Side-chain swaps in a nanobody against a plasmid stabilization protein

The starting design is a nanobody modelled against the strands and adjoining loops of a plasmid stabilization protein from Campylobacterota. All structures and outcomes here are computed predictions, and real binding may differ. Numbering is sequential along each chain and follows no antibody scheme.

Target, possibly one domain of the protein: MNIEKSKDYERTFKRITKRYILTCENIESTIELFKTDSSNQKLQFKKIQCKHDKNRHSIRIPNTQYRILISIDENVAVLQCICDHDEYSMRNKRC

Starting design: QVQLVESGGALVQPGGSLRLSCAASGFTFSLNNMRWYRQAPGKEREWVATIFRRDNVKAYEDSVKGRFTISRDDARNTVYLQMNSLKPEDTAVYYCAKRRSGGSGPNGPLSWGQGTQVTVSS

Backbone model:
């Protein structure tokens, strides 16, 4: 699984880590767990119904209310954002 | 209906460069991820690179990272593959592809072009 990061992901990562909401290690360990064991129950990996992104998924950052939105195509997963509940809902309403 | 037409394949020496083009028609190009595959003689077709719709996020197979660049021009319905520092092991027929409509998920069937031959030989 190749992991790539969108510009939106980089922006949300920077905001969240610079505001000390989550650590870089919290986020990166979640991504590593996804790469090695995507079925791990801590991730709550699920597909999201989207009109234009038919391959949108999300994973939970364990022990937080944050999720990472992911677009998957074959062996490529693009990290789209790190989102709280409100941002997650807003982005999925128009995806 | 869907047509994908690759061009730009040639014979080049090791270390050389080529730019492949894929002209697309019969679908909404800007709403589709586009990808390149290659098939060397006697081998299965293998993934080379993908460019995602809208945000143009790019992904590459490990052996081509740093040497190949995928790009797209949504106004011209064209996807490109710039290949630099070519090696003999890059010799293959190169195909562009898109996921067929119908929502079969991340591993659904692809529509293919007819391919363009790249040969790297001294």
């Amino acid at each position: 699984m190749n992991i790539e990061k969108s510009k939106d992901y980089e922006r949300t990562f920077k905001r969240i880590t610079k505001r000390y909401i989550l650590t870089c290690e919290n986020i990166e360990s979640t991504i590593e767990l996804f790469k090695t064991d995507s079925s791990n129950q801590k991730l709550q990996f699920k597909k999201i119904q989207c009109k234009h992104d038919k391959n949108r998924h999300s994973i939970r950052i364990p022990n937080t209310q944050y999720r990472i939105l992911i677009s998957i195509d074959e062996n490529v997963a693009v990290l789209q954002c790190i989102c709280d509940h409100d941002e997650y809902s807003m982005r999925n309403k128009r995806c | 209906q869907v047509q994908l037409v690759e061009s730009g394949g040639a014979l080049v020496q090791p270390g050389g460069s080529l730019r492949l083009s894929c002209a697309a028609s019969g679908f909404t190009f800007s709403l589709n991820n586009m990808r390149w595959y290659r098939q060397a003689p006697g081998k299965e077709r293998e993934w080379v690179a993908t460019i995602f719709r809208r945000d143009n996020v790019k992904a590459y197979e490990d052996s081509v990272k740093g040497r190949f660049t995928i790009s797209r021009d949504d106004a011209r319905n064209t996807v490109y593959l710039q290949m630099n520092s070519l090696k003999p092991e890059d010799t293959a027929v190169y195909y562009c592809a898109k996921r067929r409509s119908g929502g079969s998920g991340p591993n659904g069937p692809l529509s293919w072009g007819q391919g363009t031959q790249v040969t790297v030989s001294s």

The binder meets the target's acidic pair, Asp73 and Glu74, with salt bridges from Arg35 and Arg99 and hydrogen bonds from Asn33 and Tyr37. Binder Trp47, Phe52, Val57 and Ala59 cover a patch around target Val76 and Val78, while Pro106 in CDR3 forms a backbone-to-backbone hydrogen bond with target Glu74. Each variant is built on and compared with the best design so far, called the template. All swaps are in the binder.

The first variant combines F52Y, D55Y, P106Q and N107R. Phe52 rests on target Asp73, Val76 and Val78, and Pro106 on target Ile72, while binder Asp55 and Asn107 are peripheral. The result is a large predicted loss. No reliable pose emerges, so the cause cannot be traced to any one swap.

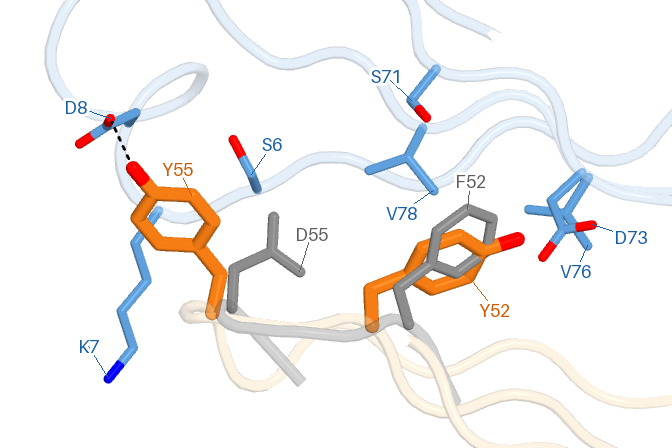
F52Y and D55Y near target Ser6, Asp73 and Val78, with old side chains gray, new ones orange and target residues blue. In every panel, a dashed line is a polar contact in that particular model; the text goes by what most predictions agree on, which may be fewer bonds.

Next come N32Y, R53H and G102I. Of the old residues, only Arg53 has a steady contact, a hydrogen bond to the backbone of target His52. The predicted effect is strongly negative. The binder's placement becomes uncertain, and the contacts do not explain why.

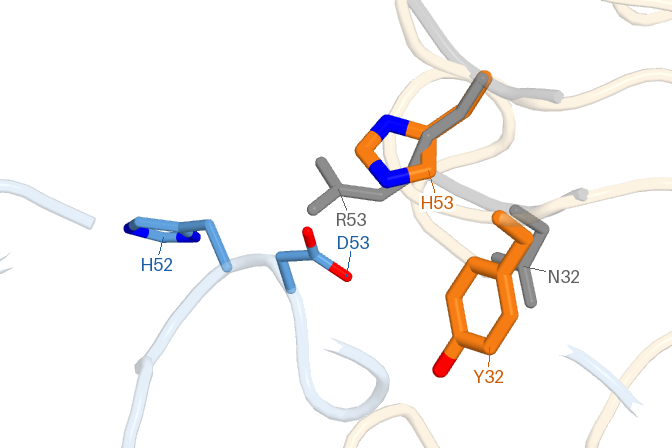
R53H and N32Y with target His52 and Asp53.

R53H is then paired with V57I and N107G. Val57 lies against target Glu4, Ser6 and Val78, and Asn107 grazes target Glu74. A large predicted loss follows, with no settled pose. Isoleucine may crowd a site that fits valine, though its effect is not isolated.

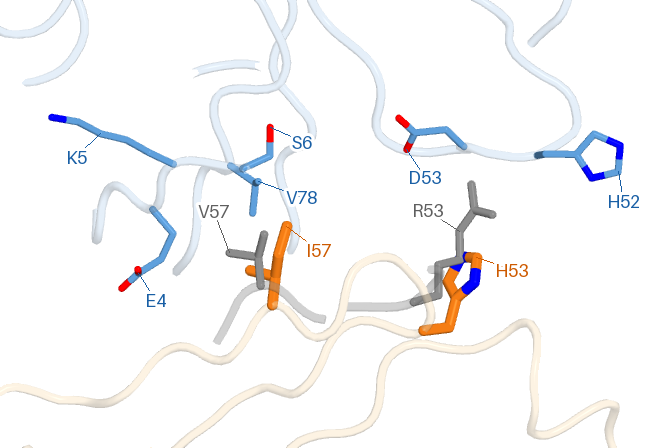
V57I and R53H with target Glu4, Ser6, His52 and Val78.

D55G, K58E, G105S and P106S replace three lightly engaged residues and the proline beside target Ile72. The predicted effect is negative, and the complex is poorly defined. Proline restricts the backbone, so serine may loosen the loop that pairs with target Glu74.

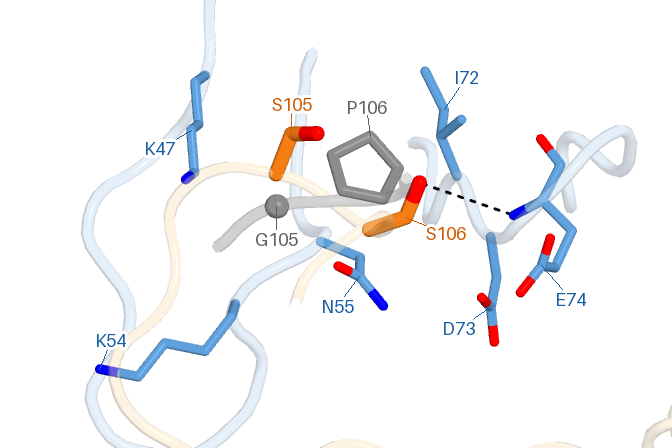
P106S and G105S with target Asn55, Ile72 and Glu74.

F52R, R53Q and P106L change the ring over the target's valines, the arginine bonded to target His52 and the same proline. This brings a large predicted loss and no dependable pose. Placing a charge on a nonpolar patch is one plausible cost.

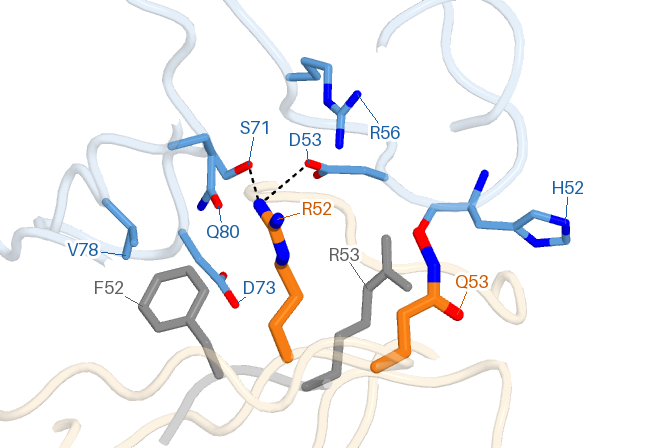
F52R and R53Q with target His52, Asp73 and Val78.

Another variant carries D55E, V57H and P106H. Asp55 brushes target Ser6 and Gln80, while Val57 and Pro106 lean on target Val78 and Ile72, respectively. The predicted loss is large, and the binding mode is unresolved. Bulkier, polar histidines may suit these compact packing sites poorly.

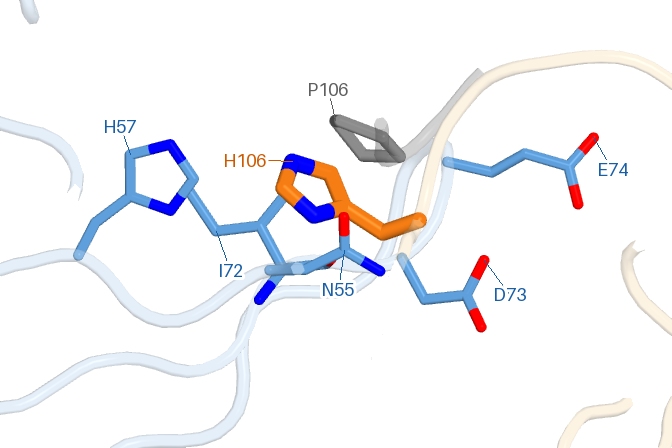
P106H, overlaid on the template's pose, with target Asn55, Ile72 and Glu74.

K58H, A59T and N107S follow. Ala59 sits against target Glu4 and Val76, whereas the other two residues only skim the target. The predicted effect is strongly negative. No firm pose is available to show why, but branched threonine may fit badly in alanine's space.

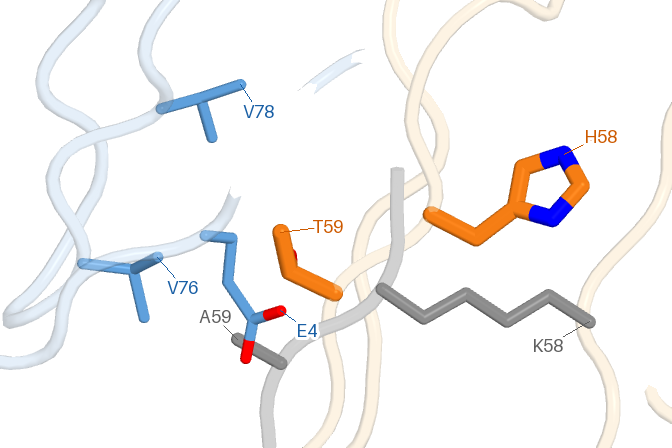
A59T and K58H with target Glu4, Val76 and Val78.

R53S, V57L and K58E all fall in CDR2, where Arg53 reaches target His52 and both Val57 and Lys58 lie by target Glu4. The variant shows a large predicted loss and cannot be placed reliably. Leucine may disturb the packing, and the new glutamate may repel target Glu4.

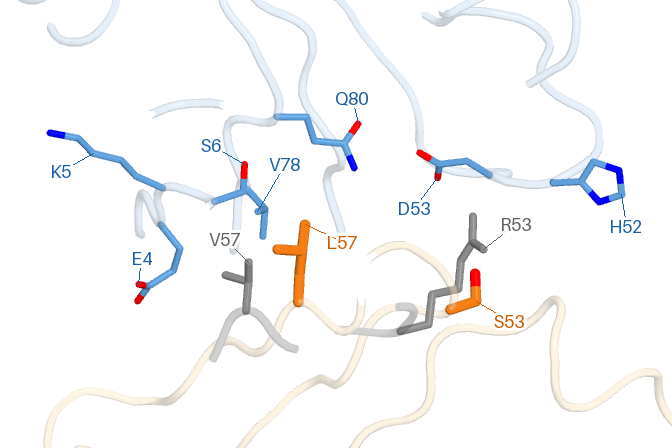
V57L and R53S with target Glu4, Ser6, His52 and Val78.

N33R, R35E and F52Y alter residues that all touch target Asp73, with Arg35 also bridging to target Glu74. The outcome is a large predicted loss, with the pose left uncertain. Charge reversal at binder position 35 probably contributes, since it points an acid at the target's acidic pair.

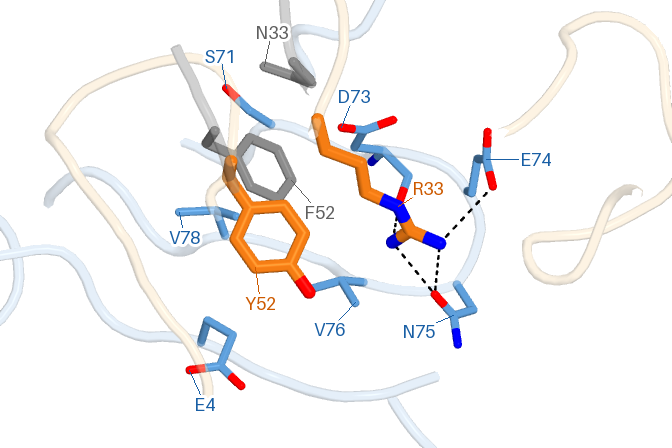
F52Y and N33R with target Asp73, Glu74, Val76 and Val78.

R53E, D55E and R99A replace the partner of target His52, a peripheral aspartate and the other arginine bridging to target Asp73 and Glu74. Here the predicted effect is strongly negative, and no clear arrangement is found. Alanine cannot form salt bridges, and a more negative binder likely suits this acidic site less well.

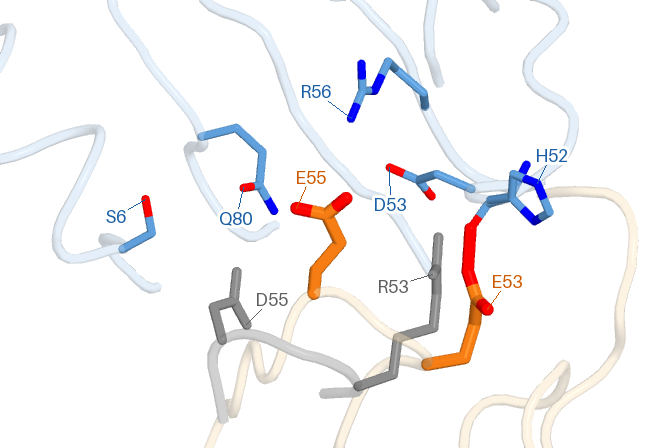
R53E and D55E with target Ser6, His52, Asp53 and Gln80.

N32Y, A59S and G102P come next. Ala59 rests against target Glu4 and Val76, while binder Asn32 and Gly102 have no lasting contacts. The result is a predicted gain, and all three swaps enter the template. Ser59 keeps alanine's packing and adds hydrogen bonds to target Asn2 and Glu4. Pro102 grazes target Lys54, Arg35 now also presses against target Glu74, and binder Tyr32 stays unengaged. A small hydroxyl group reaching polar neighbours plausibly helps, although the swaps are not tested separately.

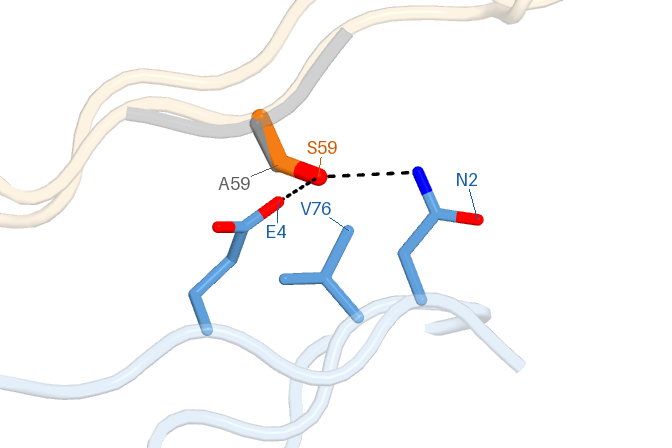
A59S with target Asn2, Glu4 and Val76.

On this template, S59L, G105Q and P106S replace that serine, a glycine near target Asn55 and the proline lying on target Asn55, Ile72 and Asp73. A large predicted loss results, without a trustworthy pose. Leucine lacks serine's hydroxyl and may be too big, and losing the proline could add to the cost.

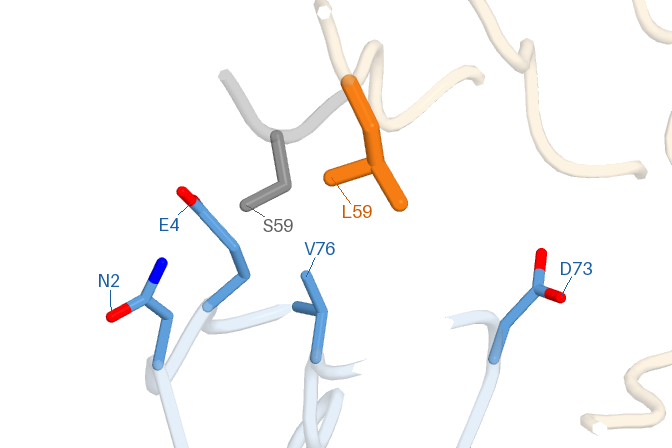
S59L with target Asn2, Glu4 and Val76.

D55N, V57E, S59Y and P102Y change two marginal residues along with Val57 and Ser59, which both contact target Glu4. The predicted effect is strongly negative, leaving the placement in doubt. An acid beside target Glu4 and a large ring in serine's place are both plausible causes.

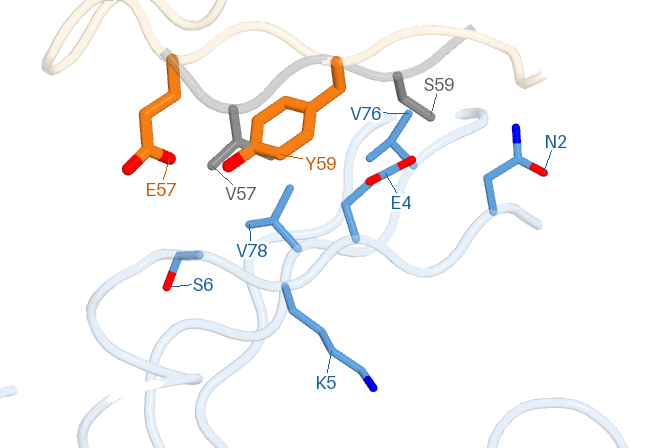
S59Y and V57E with target Asn2, Glu4, Val76 and Val78.

T50F, R53H, R54I and G105F are tried together. Thr50 and Gly105 lightly touch target Asp73 and Asn55, respectively, Arg53 bonds to and rests on target His52, and binder Arg54 has no steady partner. The predicted effect is positive, and this variant becomes the template. Phe50 covers target Asp73 and Val76, taking over from binder Phe52, which now lies on target Ser71, Val78 and Gln80. His53 keeps the bond to the backbone of target His52, Ile54 meets target Asp53, and Phe105 brushes target Asn55, His57 and Ile72. Broader nonpolar coverage may explain the gain, but no single swap can be credited.

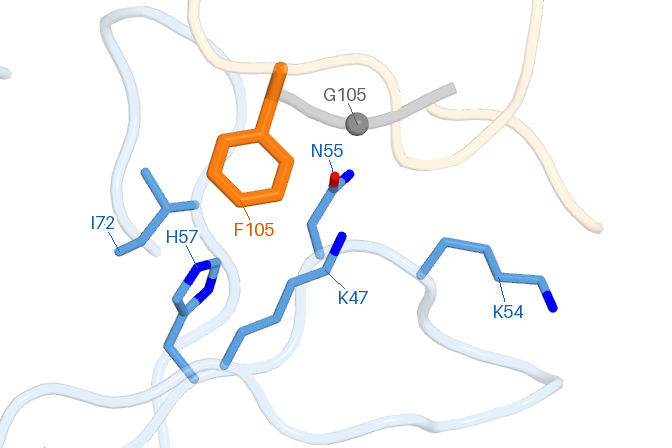
G105F with target Asn55, His57 and Ile72.

F50Y, F52N, S59W and G103D alter both rings over the target's valines, the serine bonded to target Asn2 and Glu4, and a glycine skimming target Lys47, Lys54 and Asn55. The predicted loss is large, and no convincing complex forms. Added polarity may weaken the packing on the valines, while tryptophan probably overfills serine's site.

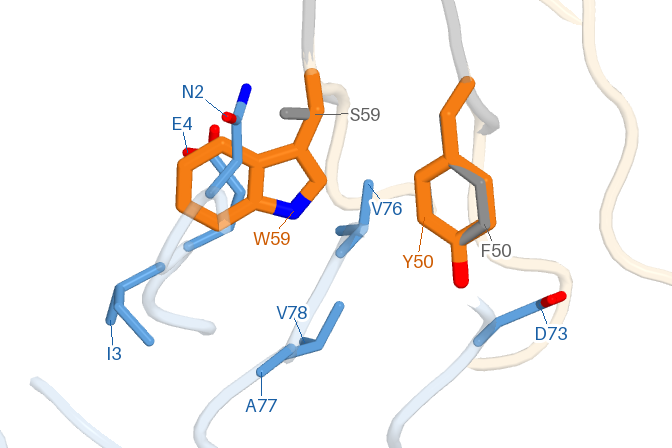
S59W and F50Y, overlaid on the template's pose, with target Asn2, Glu4, Asp73 and Val76.

R35S, F52Y, D55A and F105M replace an arginine bridging the target's acidic pair, the ring on target Val78 and two lightly touching residues. The predicted effect is negative. Tyr52 gains hydrogen bonds to target Asp53, Ser71 and Gln80, and Ser35 bonds to target Glu74, but binder Ala55 and Met105 make no steady contact. The salt bridges of binder Arg35 disappear, as does the one from Arg99 to target Glu74. The lost charge pairing probably outweighs the new hydrogen bonds.

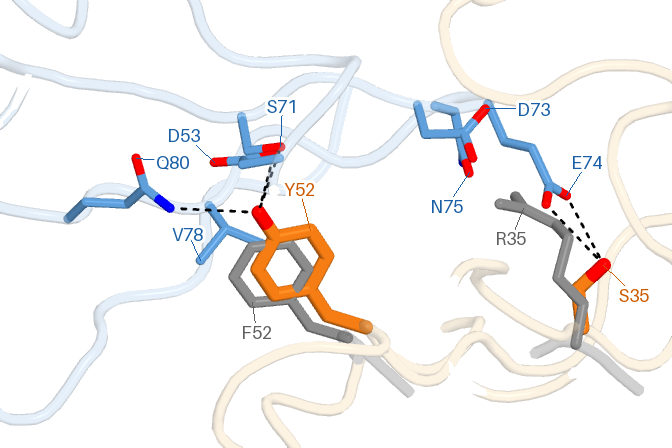
F52Y and R35S with target Asp53, Ser71, Asp73, Glu74 and Gln80.

L31D, R100L and G103S act at the margins: Leu31 and Arg100 lack steady contacts, and Gly103 only grazes the target around Lys54. A predicted gain follows, and the swaps are carried forward. Asp31 just reaches target His52, while binder Leu100 and Ser103 have no regular partners. Elsewhere, Arg35 gains a hydrogen bond to the backbone of target Asp73, Pro106 settles against target Asn55 and Asp73, and Tyr37 loses its bond to target Glu74. The new side chains' contacts do not explain the gain, which may arise indirectly through loop shape.

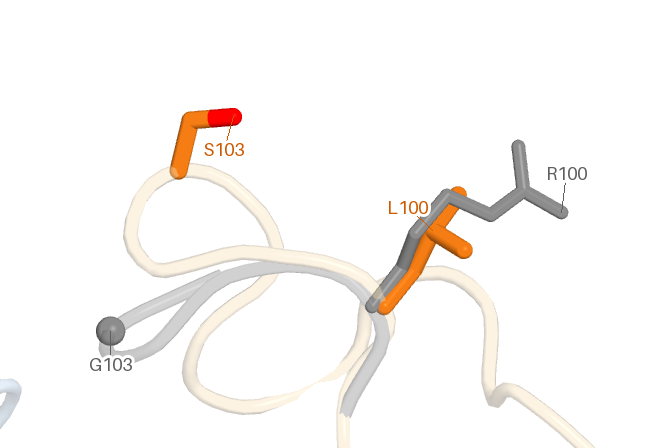
G103S and R100L, with the earlier binder overlaid on the new pose and no target residue near enough to draw.

I54L, D55F, S59D and F105M are then combined. Ile54 rests on target Asp53, Asp55 brushes target Ser6, Ser59 bonds to target Asn2 and Glu4, and Phe105 now lies against target Lys54, Asn55 and Asp73. The result is a large predicted loss with an undetermined pose. Repulsion between binder Asp59 and target Glu4 is a likely contributor.

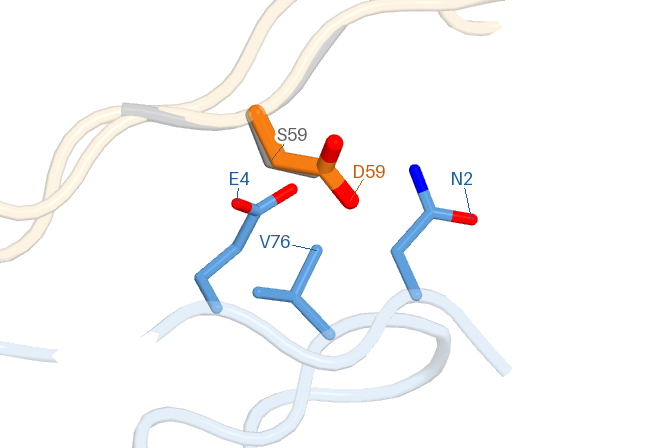
S59D, overlaid on the template's pose, with target Asn2, Glu4 and Val76.

The best design overall carries L31D, N32Y, T50F, R53H, R54I, A59S, R100L, G102P, G103S and G105F. It shows a large predicted gain over the start, and its interface is modelled with confidence.

Final design: QVQLVESGGALVQPGGSLRLSCAASGFTFSDYNMRWYRQAPGKEREWVAFIFHIDNVKSYEDSVKGRFTISRDDARNTVYLQMNSLKPEDTAVYYCAKRLSPSSFPNGPLSWGQGTQVTVSS

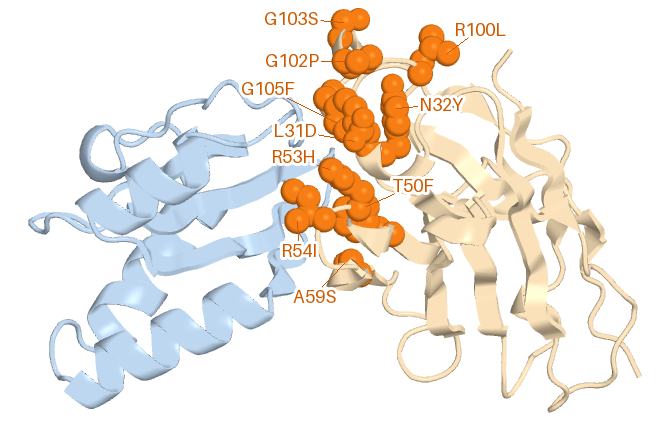
The whole final complex, with the target pale blue, the binder pale orange and side chains that differ from the start as orange spheres.

Against this target, the predictions favor positive charge at the acidic pair and nonpolar cover beside it. Binder Arg35 and Arg99, supported by Asn33, together engage target Asp73 and Glu74. The binder's aromatic Trp47, Phe50 and Phe52 and compact Val57 cover target Val76 and Val78, and binder position 59 suits a small serine that can hydrogen-bond to target Asn2 and Glu4. Along the target loop from His52 to Asn55, the favored binder offers a hydrogen bond from His53 and nonpolar packing from Ile54, Pro102, Phe105 and Pro106, whose backbone also pairs with target Glu74.

Because the swaps always come in groups, the cautions are inferences from recurring patterns. The predictions disfavor removing binder Arg35, Arg99 or Pro106, putting anything larger than valine at binder position 57 or serine at 59, and placing acidic side chains near target Glu4, Asp73 or Glu74.